Q: How does a binder hold a sheet where arginines lie among hydrophobic side chains? That is the problem posed by this target, a bacterial DUF302 domain-containing protein.

The target is: MLATDFPEYSREISDLLNGIVKAGHATLINLQIDQRSAVRGLINSHLLFQDDSELHLREFVDLTQVEPRVMYVYHFQDASGKLVFRYDNAVHRPPLPQLSHKHIADEVIAALAPTLMDVLDEILARHVAGD

The starting 72-residue minibinder is: MTKEERLEKLFKEYIRKMKAGIMYSAIGWEFKNKVLKALFEVFDDDKALKVSKNMDDPEEAEKIFNKFYKEL

Backbone model:
Amino acid sequence: MLATDFPEYSREISDLLNGIVKAGHATLINLQIDQRSAVRGLINSHLLFQDDSELHLREFVDLTQVEPRVMYVYHFQDASGKLVFRYDNAVHRPPLPQLSHKHIADEVIAALAPTLMDVLDEILARHVAGD
Amino acid sequence: MTKEERLEKLFKEYIRKMKAGIMYSAIGWEFKNKVLKALFEVFDDDKALKVSKNMDDPEEAEKIFNKFYKEL
């Protein structure tokens, strides 16, 4: 991601989400963008997929940082509301070797920080495999 | 009610739900969004972020929240 300000960053996120909707994979239930400055802001969104699974995402972005996503959560649940996976960089107790981690069922493992595109690709690959 | 009072009410309810084991994957996202929005409305961004990043640990999040709320 090479965005230089928050409006550009949020537009790229919005375009990616709207692309998933236009391709027929999901409905965009909610997209909230709270610009805090030219380089900082919050993004919250909720996608409902055709199988009633849901992606909830949240980012606080500061484009002055080496890693702009100061806070992120990508939470994917199935139609019954059961957690399938979650990626986040929240503080964990006990500490993990790195802040970025992935939750699968009741386990927490260290994971590289995914892009939103990586997360969407994981979800869509699941739909193809689960057909 | 004031934005500070609303934040305190929402955050205390969040902590209560976390300690009771009620905040599970099937519910809670929209409620957590309300709490986060209120945090950023009341605290400066750095303080709101610190609380937010500790919200999976209700004891630590409460400790941090109370410290910052007291400074208001």

A: It has to cover nonpolar surface while accommodating charges. All structures and binding outcomes here are computed predictions, not measurements. Each mutant is built from and compared with the best design so far, called the reference. Residues are the binder's unless marked as the target's.

Q: Do S to R at position 25, K to E at 32 and N to D at 33 make the binder stickier?

A: Yes, it is predicted to be stickier, and becomes the reference. K32 sits near the like-charged target R58, whereas E32 forms a salt bridge with target R86. At 33, a hydrogen bond to target R58 becomes a salt bridge, and R25 reaches target L83 and D106. Better charge matching probably helps, though no edit is isolated.

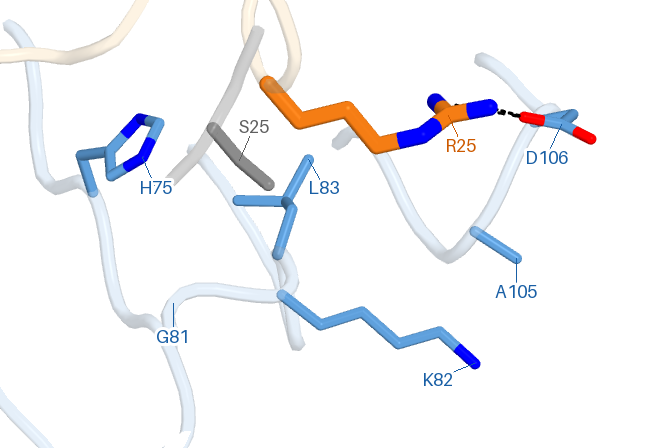
S to R at position 25 near target L83 and D106, with the old side chain gray, the new orange and target residues blue. Each close-up shows one of several predicted models, with close polar atoms joined by dashes; the text goes by what most predictions agree on, which may be fewer bonds.

Q: How would you classify Y to D at position 24, D to Y at 46 and N to T at 54?

A: Predicted binding decreases. Y24 rests against target R86 and H103, D46 pairs with target R40, and N54 touches target V91. None of their replacements keeps a steady contact, so any of these losses could matter.

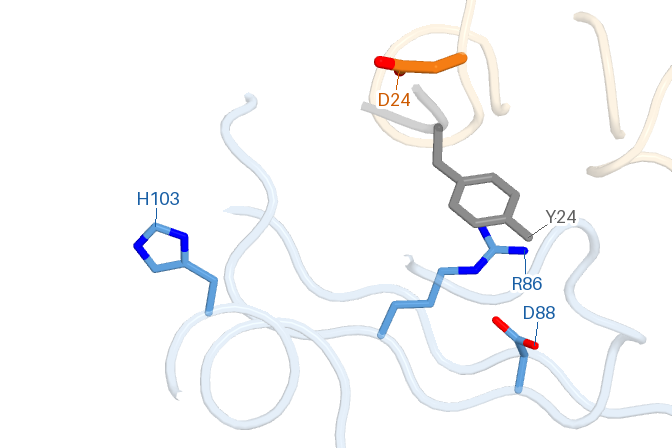
Y to D at position 24, with target R86, D88 and H103.

Q: Does L to F at position 49 make a weaker binder?

A: Yes, much weaker in the prediction. L49, on helix 3, lies against target F60 and V70. Phenylalanine keeps both and adds target M71, while K53 stops packing against target N89. The contacts hardly explain so large a drop; perhaps the rigid ring fits poorly.

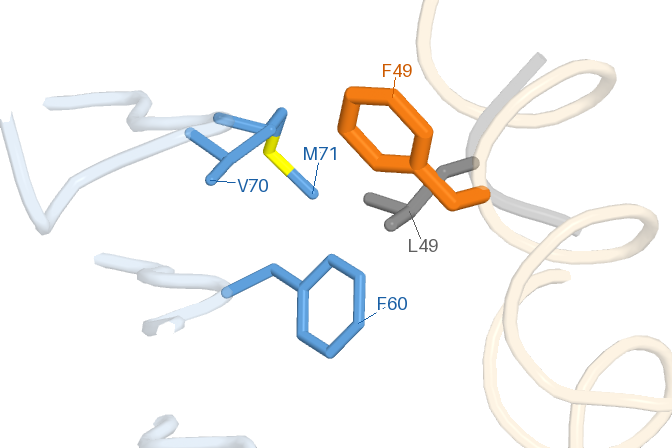
L to F at position 49, with target F60, V70 and M71.

Q: Would you expect E to D at position 32 to help engagement?

A: No, predicted engagement seems unaffected, so the reference stays. The shorter acid loses the bridge to target R86 and only grazes target R58. D56 picks up target R86, which may compensate.

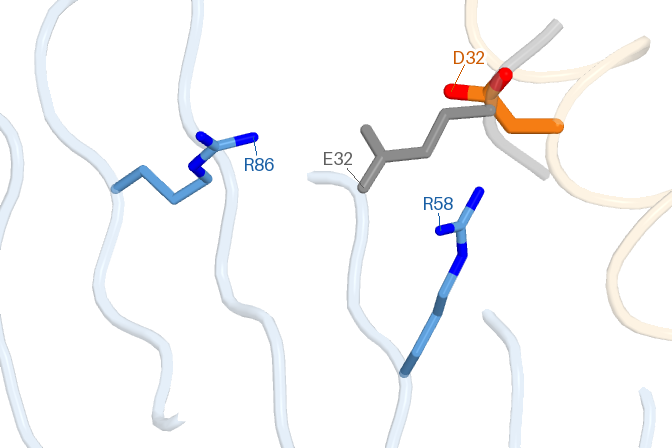
E to D at position 32, with target R58 and R86.

Q: How does binding shift, if at all, with R to H at position 25, L to Y at 49 and D to K at 56?

A: Predicted binding shifts far downward. K56 replaces a like-charge encounter with a salt bridge to target D88, but H25 holds nothing steadily. Y49 hydrogen-bonds to the target's V70 backbone, while K53 loses its bonds there and to target N89. A ring at 49 is again suspect.

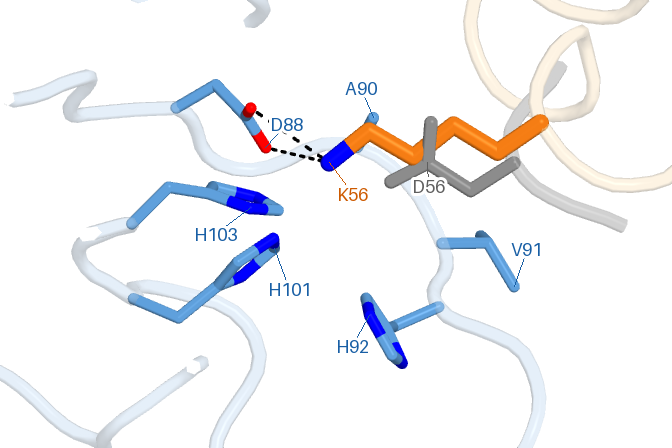
D to K at position 56, with target D88, A90, H101 and H103.

Q: Is the mutant with W to I at position 29 worse at binding than the reference?

A: No, it is predicted to be better, and becomes the reference. On helix 2, tryptophan spans target H56, L57, R58, V73 and H75; isoleucine keeps only the histidines. E32 now also pairs with target R58, so removing bulk may let neighbors settle.

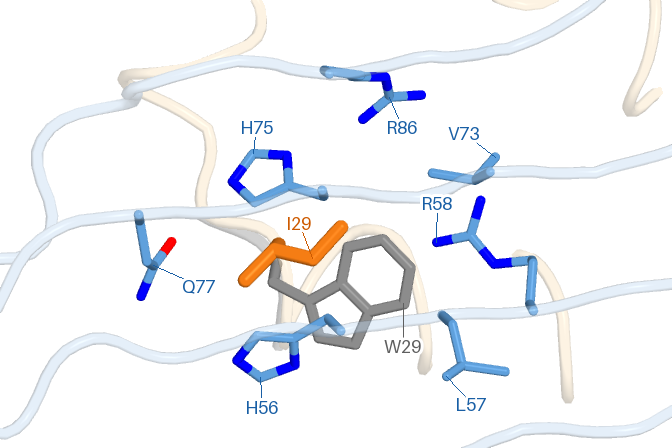
W to I at position 29, with target H56, R58 and H75.

Q: Does E to Y at position 32 make the binder stickier?

A: No, far less sticky, as modelled. Glutamate bridges target R58 and R86, whereas neutral tyrosine merely brushes target V73. This suggests that the arginines favor a negative charge nearby.

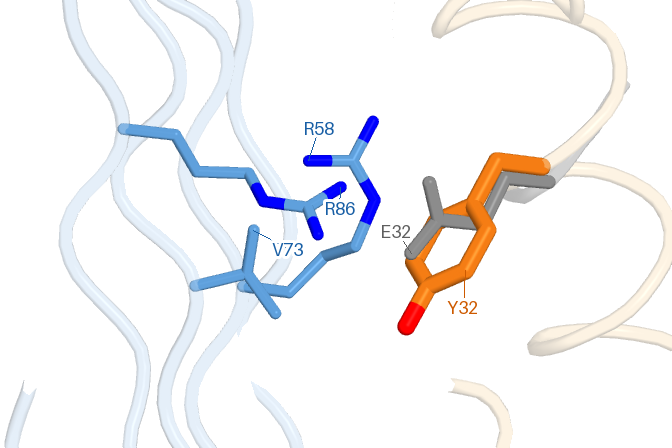
E to Y at position 32, with target R58, V73 and R86.

Q: Classify the effect of L to V at position 36, D to E at 44 and D to K at 45.

A: Predicted binding is greatly decreased. In the reference, L36 leans on target R58 and D45 bridges target R36 and R40. The mutant cannot be placed reliably, so its contacts are unknown. Repulsion between K45 and those arginines is plausible but unproven.

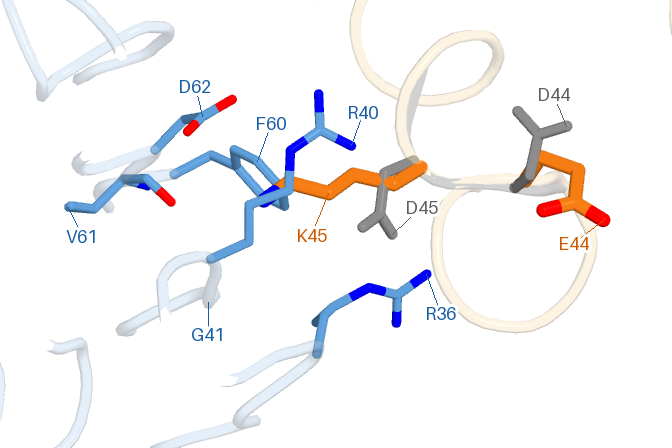
D to K at position 45 and D to E at 44, overlaid on the reference pose near target R36, R40 and F60.

Q: Do R to P at position 25, E to K at 32 and L to V at 49 weaken binding?

A: Yes, computed binding is weaker. K32 forfeits the bridges to target R58 and R86, P25 lacks arginine's hydrogen bond to the target's A105 backbone, and the shorter V49 reaches target F60 but not V70.

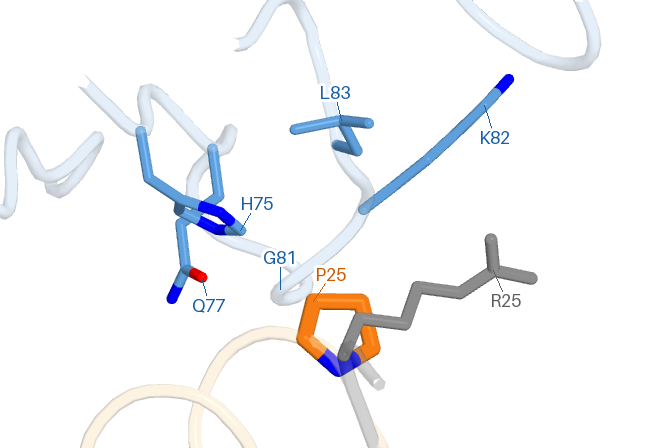
R to P at position 25, with the old binder overlaid on the new pose near target H75, Q77 and L83.

Q: Should R to K at position 25, I to L at 29 and D to Y at 57 help engagement?

A: No, they are expected to hinder it. K25 loses the hold on target L83 and A105, and Y57 trades a salt bridge with target R93 for a bond to its backbone. L29 retains target H56 and H75, but E32 loses target R86.

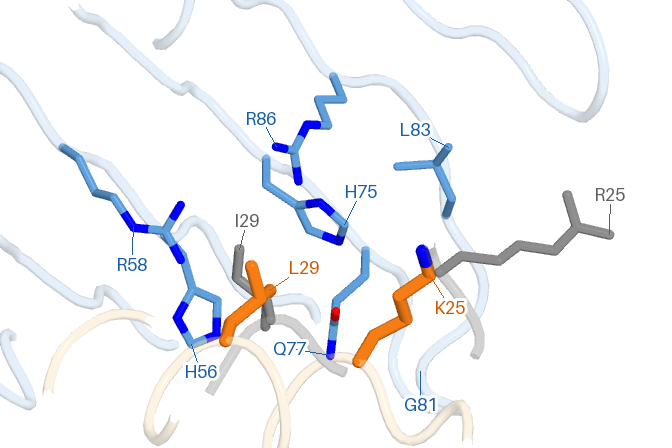
I to L at position 29 and R to K at 25, with target H56, R58, H75 and L83.

Q: Does binding shift with M to E at position 23, F to Q at 40 and D to F at 56?

A: It shifts sharply downward in the prediction. F40 covers target R36, L42 and F60, while glutamine keeps only target L42. F56 gains target A90 and H92, and position 23 has no steady contact either way. Losing the ring at 40 is a likely contributor.

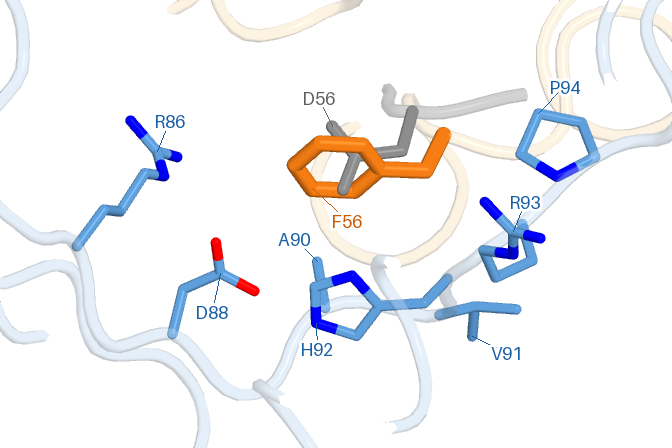
D to F at position 56, with target D88, A90 and H92.

Q: Is the mutant with D to E at position 45 worse than the reference?

A: Yes, predicted binding is worse. Both acids bridge target R36 and R40 and touch target F60, so these contacts don't explain it. K53 loses its packing against target N89, hinting that the extra length nudges helix 3.

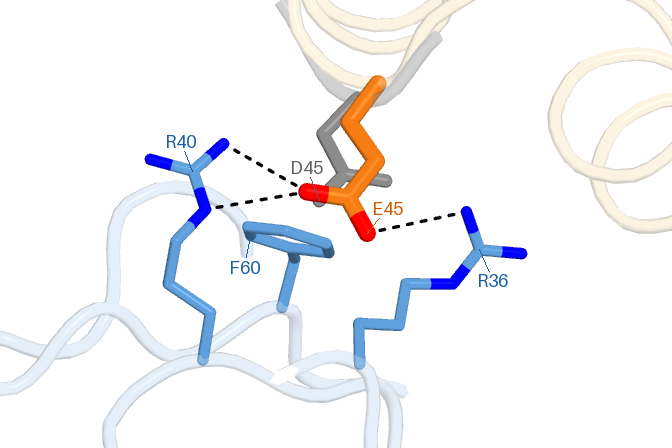
D to E at position 45, with target R36, R40 and F60.

Q: Do R to M at position 25, I to L at 29 and P to S at 58 make the binder stickier?

A: No, it is computed to be much less sticky. M25 keeps target L83 but loses the bond to target A105, and L29 again accompanies loss of the bridge from E32 to target R86. Neither residue at 58, in helix 4, steadily touches the target, so any effect there is probably indirect.

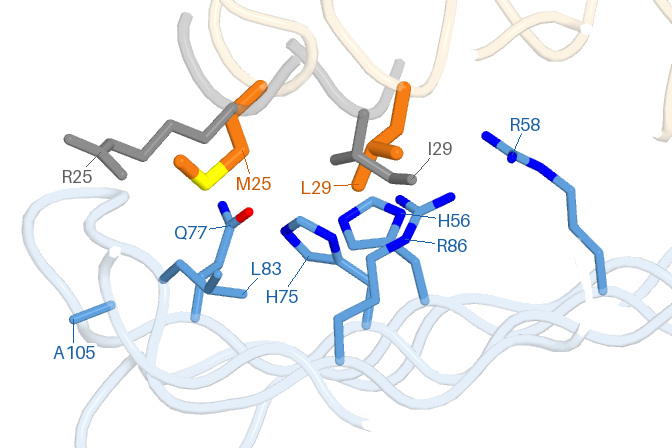
I to L at position 29 and R to M at 25, with target H56, H75, L83 and A105.

Q: Is binding increased, decreased or unchanged by Y to N at position 24, I to W at 29 and E to R at 32?

A: Greatly decreased, by prediction. N24 gives up target R86 and H103, and R32 puts positive charge beside target R86, glutamate's former partner. W29 regains a hydrogen bond to target H56, but restores a side chain already disfavored.

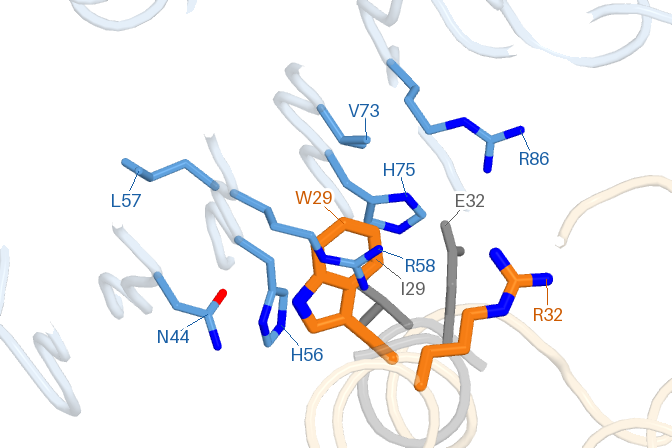
I to W at position 29 and E to R at 32, with target H56, R58, H75 and R86.

Q: Do M to H at position 23, D to Q at 45 and S to Y at 52 make a weaker binder?

A: Yes, far weaker as modelled. Q45 still lies against target R36 and F60 but cannot form salt bridges. Y52 adds packing against target M71 and V73, and position 23 remains without a steady partner. Either lost charge or added bulk could be responsible.

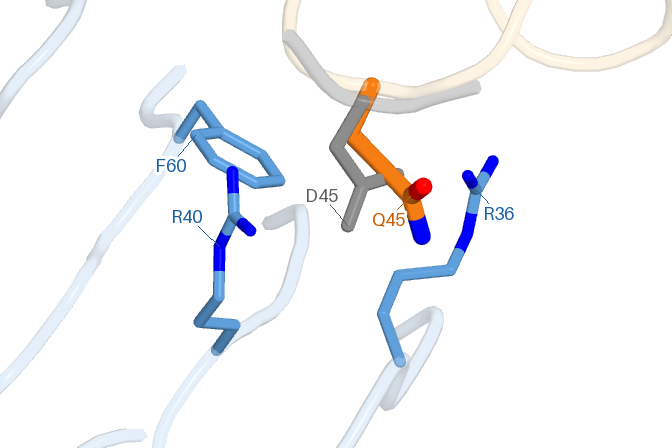
D to Q at position 45, with target R36, R40 and F60.

Q: Would A to N at position 26 help the binder engage?

A: No, modelled engagement is about the same, and the reference stays. Neither side chain at this loop position makes a lasting target contact.

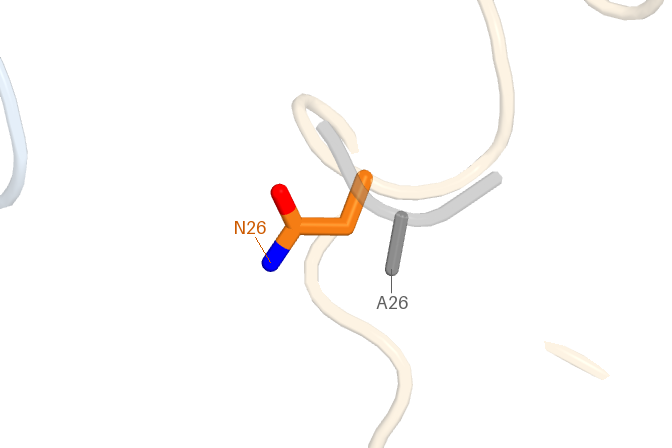
A to N at position 26, with no target residue close enough to draw.

Q: How does binding shift, if at all, with D to Q at position 45 alone?

A: Predicted binding shifts far downward. Glutamine touches target R36, R40 and F60, but the salt bridges are gone. The similarly sized glutamate costs less, which points to charge as the larger factor.

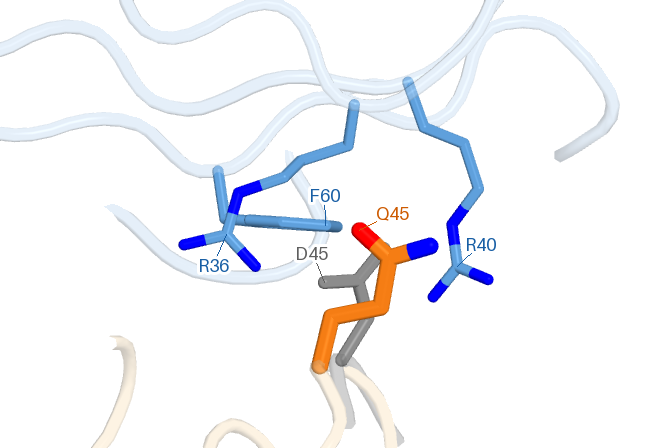
D to Q at position 45, beside target R36, R40 and F60.

Q: Is the mutant with A to N at position 26, L to I at 36 and V to I at 51 worse than the reference?

A: No, it is predicted to bind better, and becomes the reference. I36 rests on target R58 as leucine does, N26 skims target G81, and I51 has no steady target contact. Elsewhere, F40 and L49 gain target M71, and K37 gains target N44. Since N26 alone changes little, the isoleucines may adjust how the helices sit.

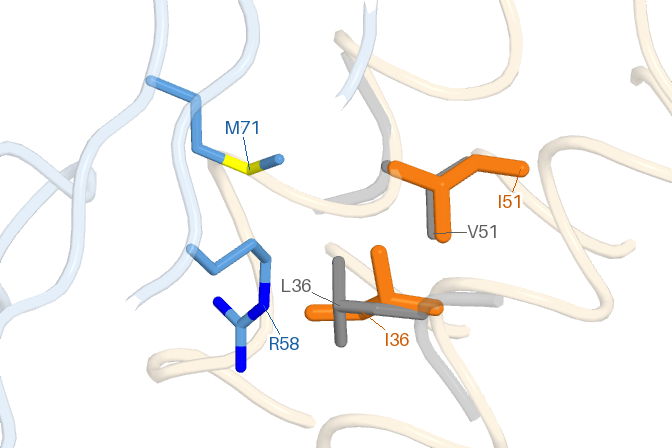
L to I at position 36 and V to I at 51, with target R58 and M71.

Q: Do M to K at position 23, I to T at 29 and K to E at 37 make the binder stickier?

A: No, less sticky in the prediction. The smaller, polar T29 keeps target H75 but loses target H56. E37 lacks lysine's hydrogen bond to target Q32 and its packing against target N44, while K23 finds no steady partner.

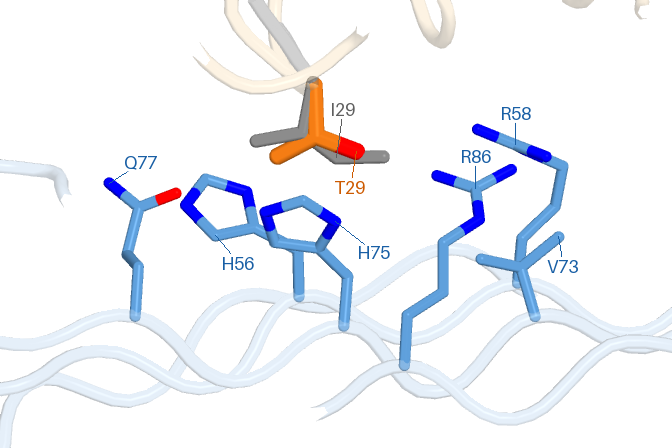
I to T at position 29, with target H56 and H75.

Q: Which design comes out best overall?

A: The one carrying R25, N26, I29, E32, D33, I36 and I51. It is predicted to bind far better than the start, with a confidently modelled interface.

Its sequence is: MTKEERLEKLFKEYIRKMKAGIMYRNIGIEFEDKVIKALFEVFDDDKALKISKNMDDPEEAEKIFNKFYKEL

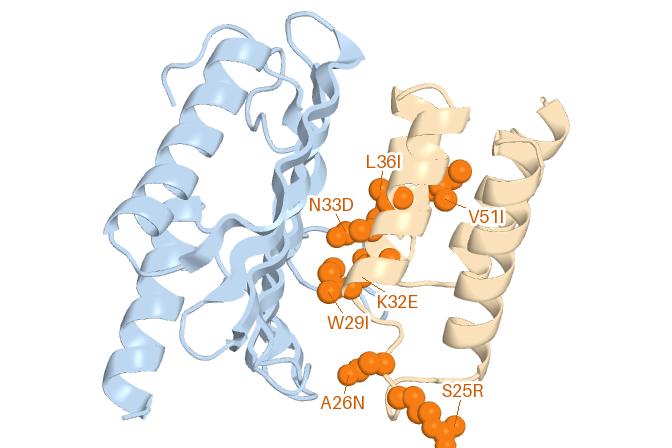
The final complex, with the target pale blue, the binder pale orange and side chains that differ from the start as orange spheres.

Q: What does this target want from a binder?

A: The predictions favor acids facing its arginines: E32 and D33 by target R58, with E32 also reaching target R86; D45 by target R36 and R40; D46 by target R40; and D57 by target R93. Single edits support this at 32 and 45, with the short aspartate preferred at 45.

They also favor well-fitted hydrophobic groups: I29 against target H56 and H75, I36 along target R58, and F40 and L49 around target F60 and M71. K37 and K53 supply hydrogen bonds. They disfavor neutral or positive replacements at 32 and 45, tryptophan at 29 and aromatic rings at 49, even where a bigger side chain touches more of the target.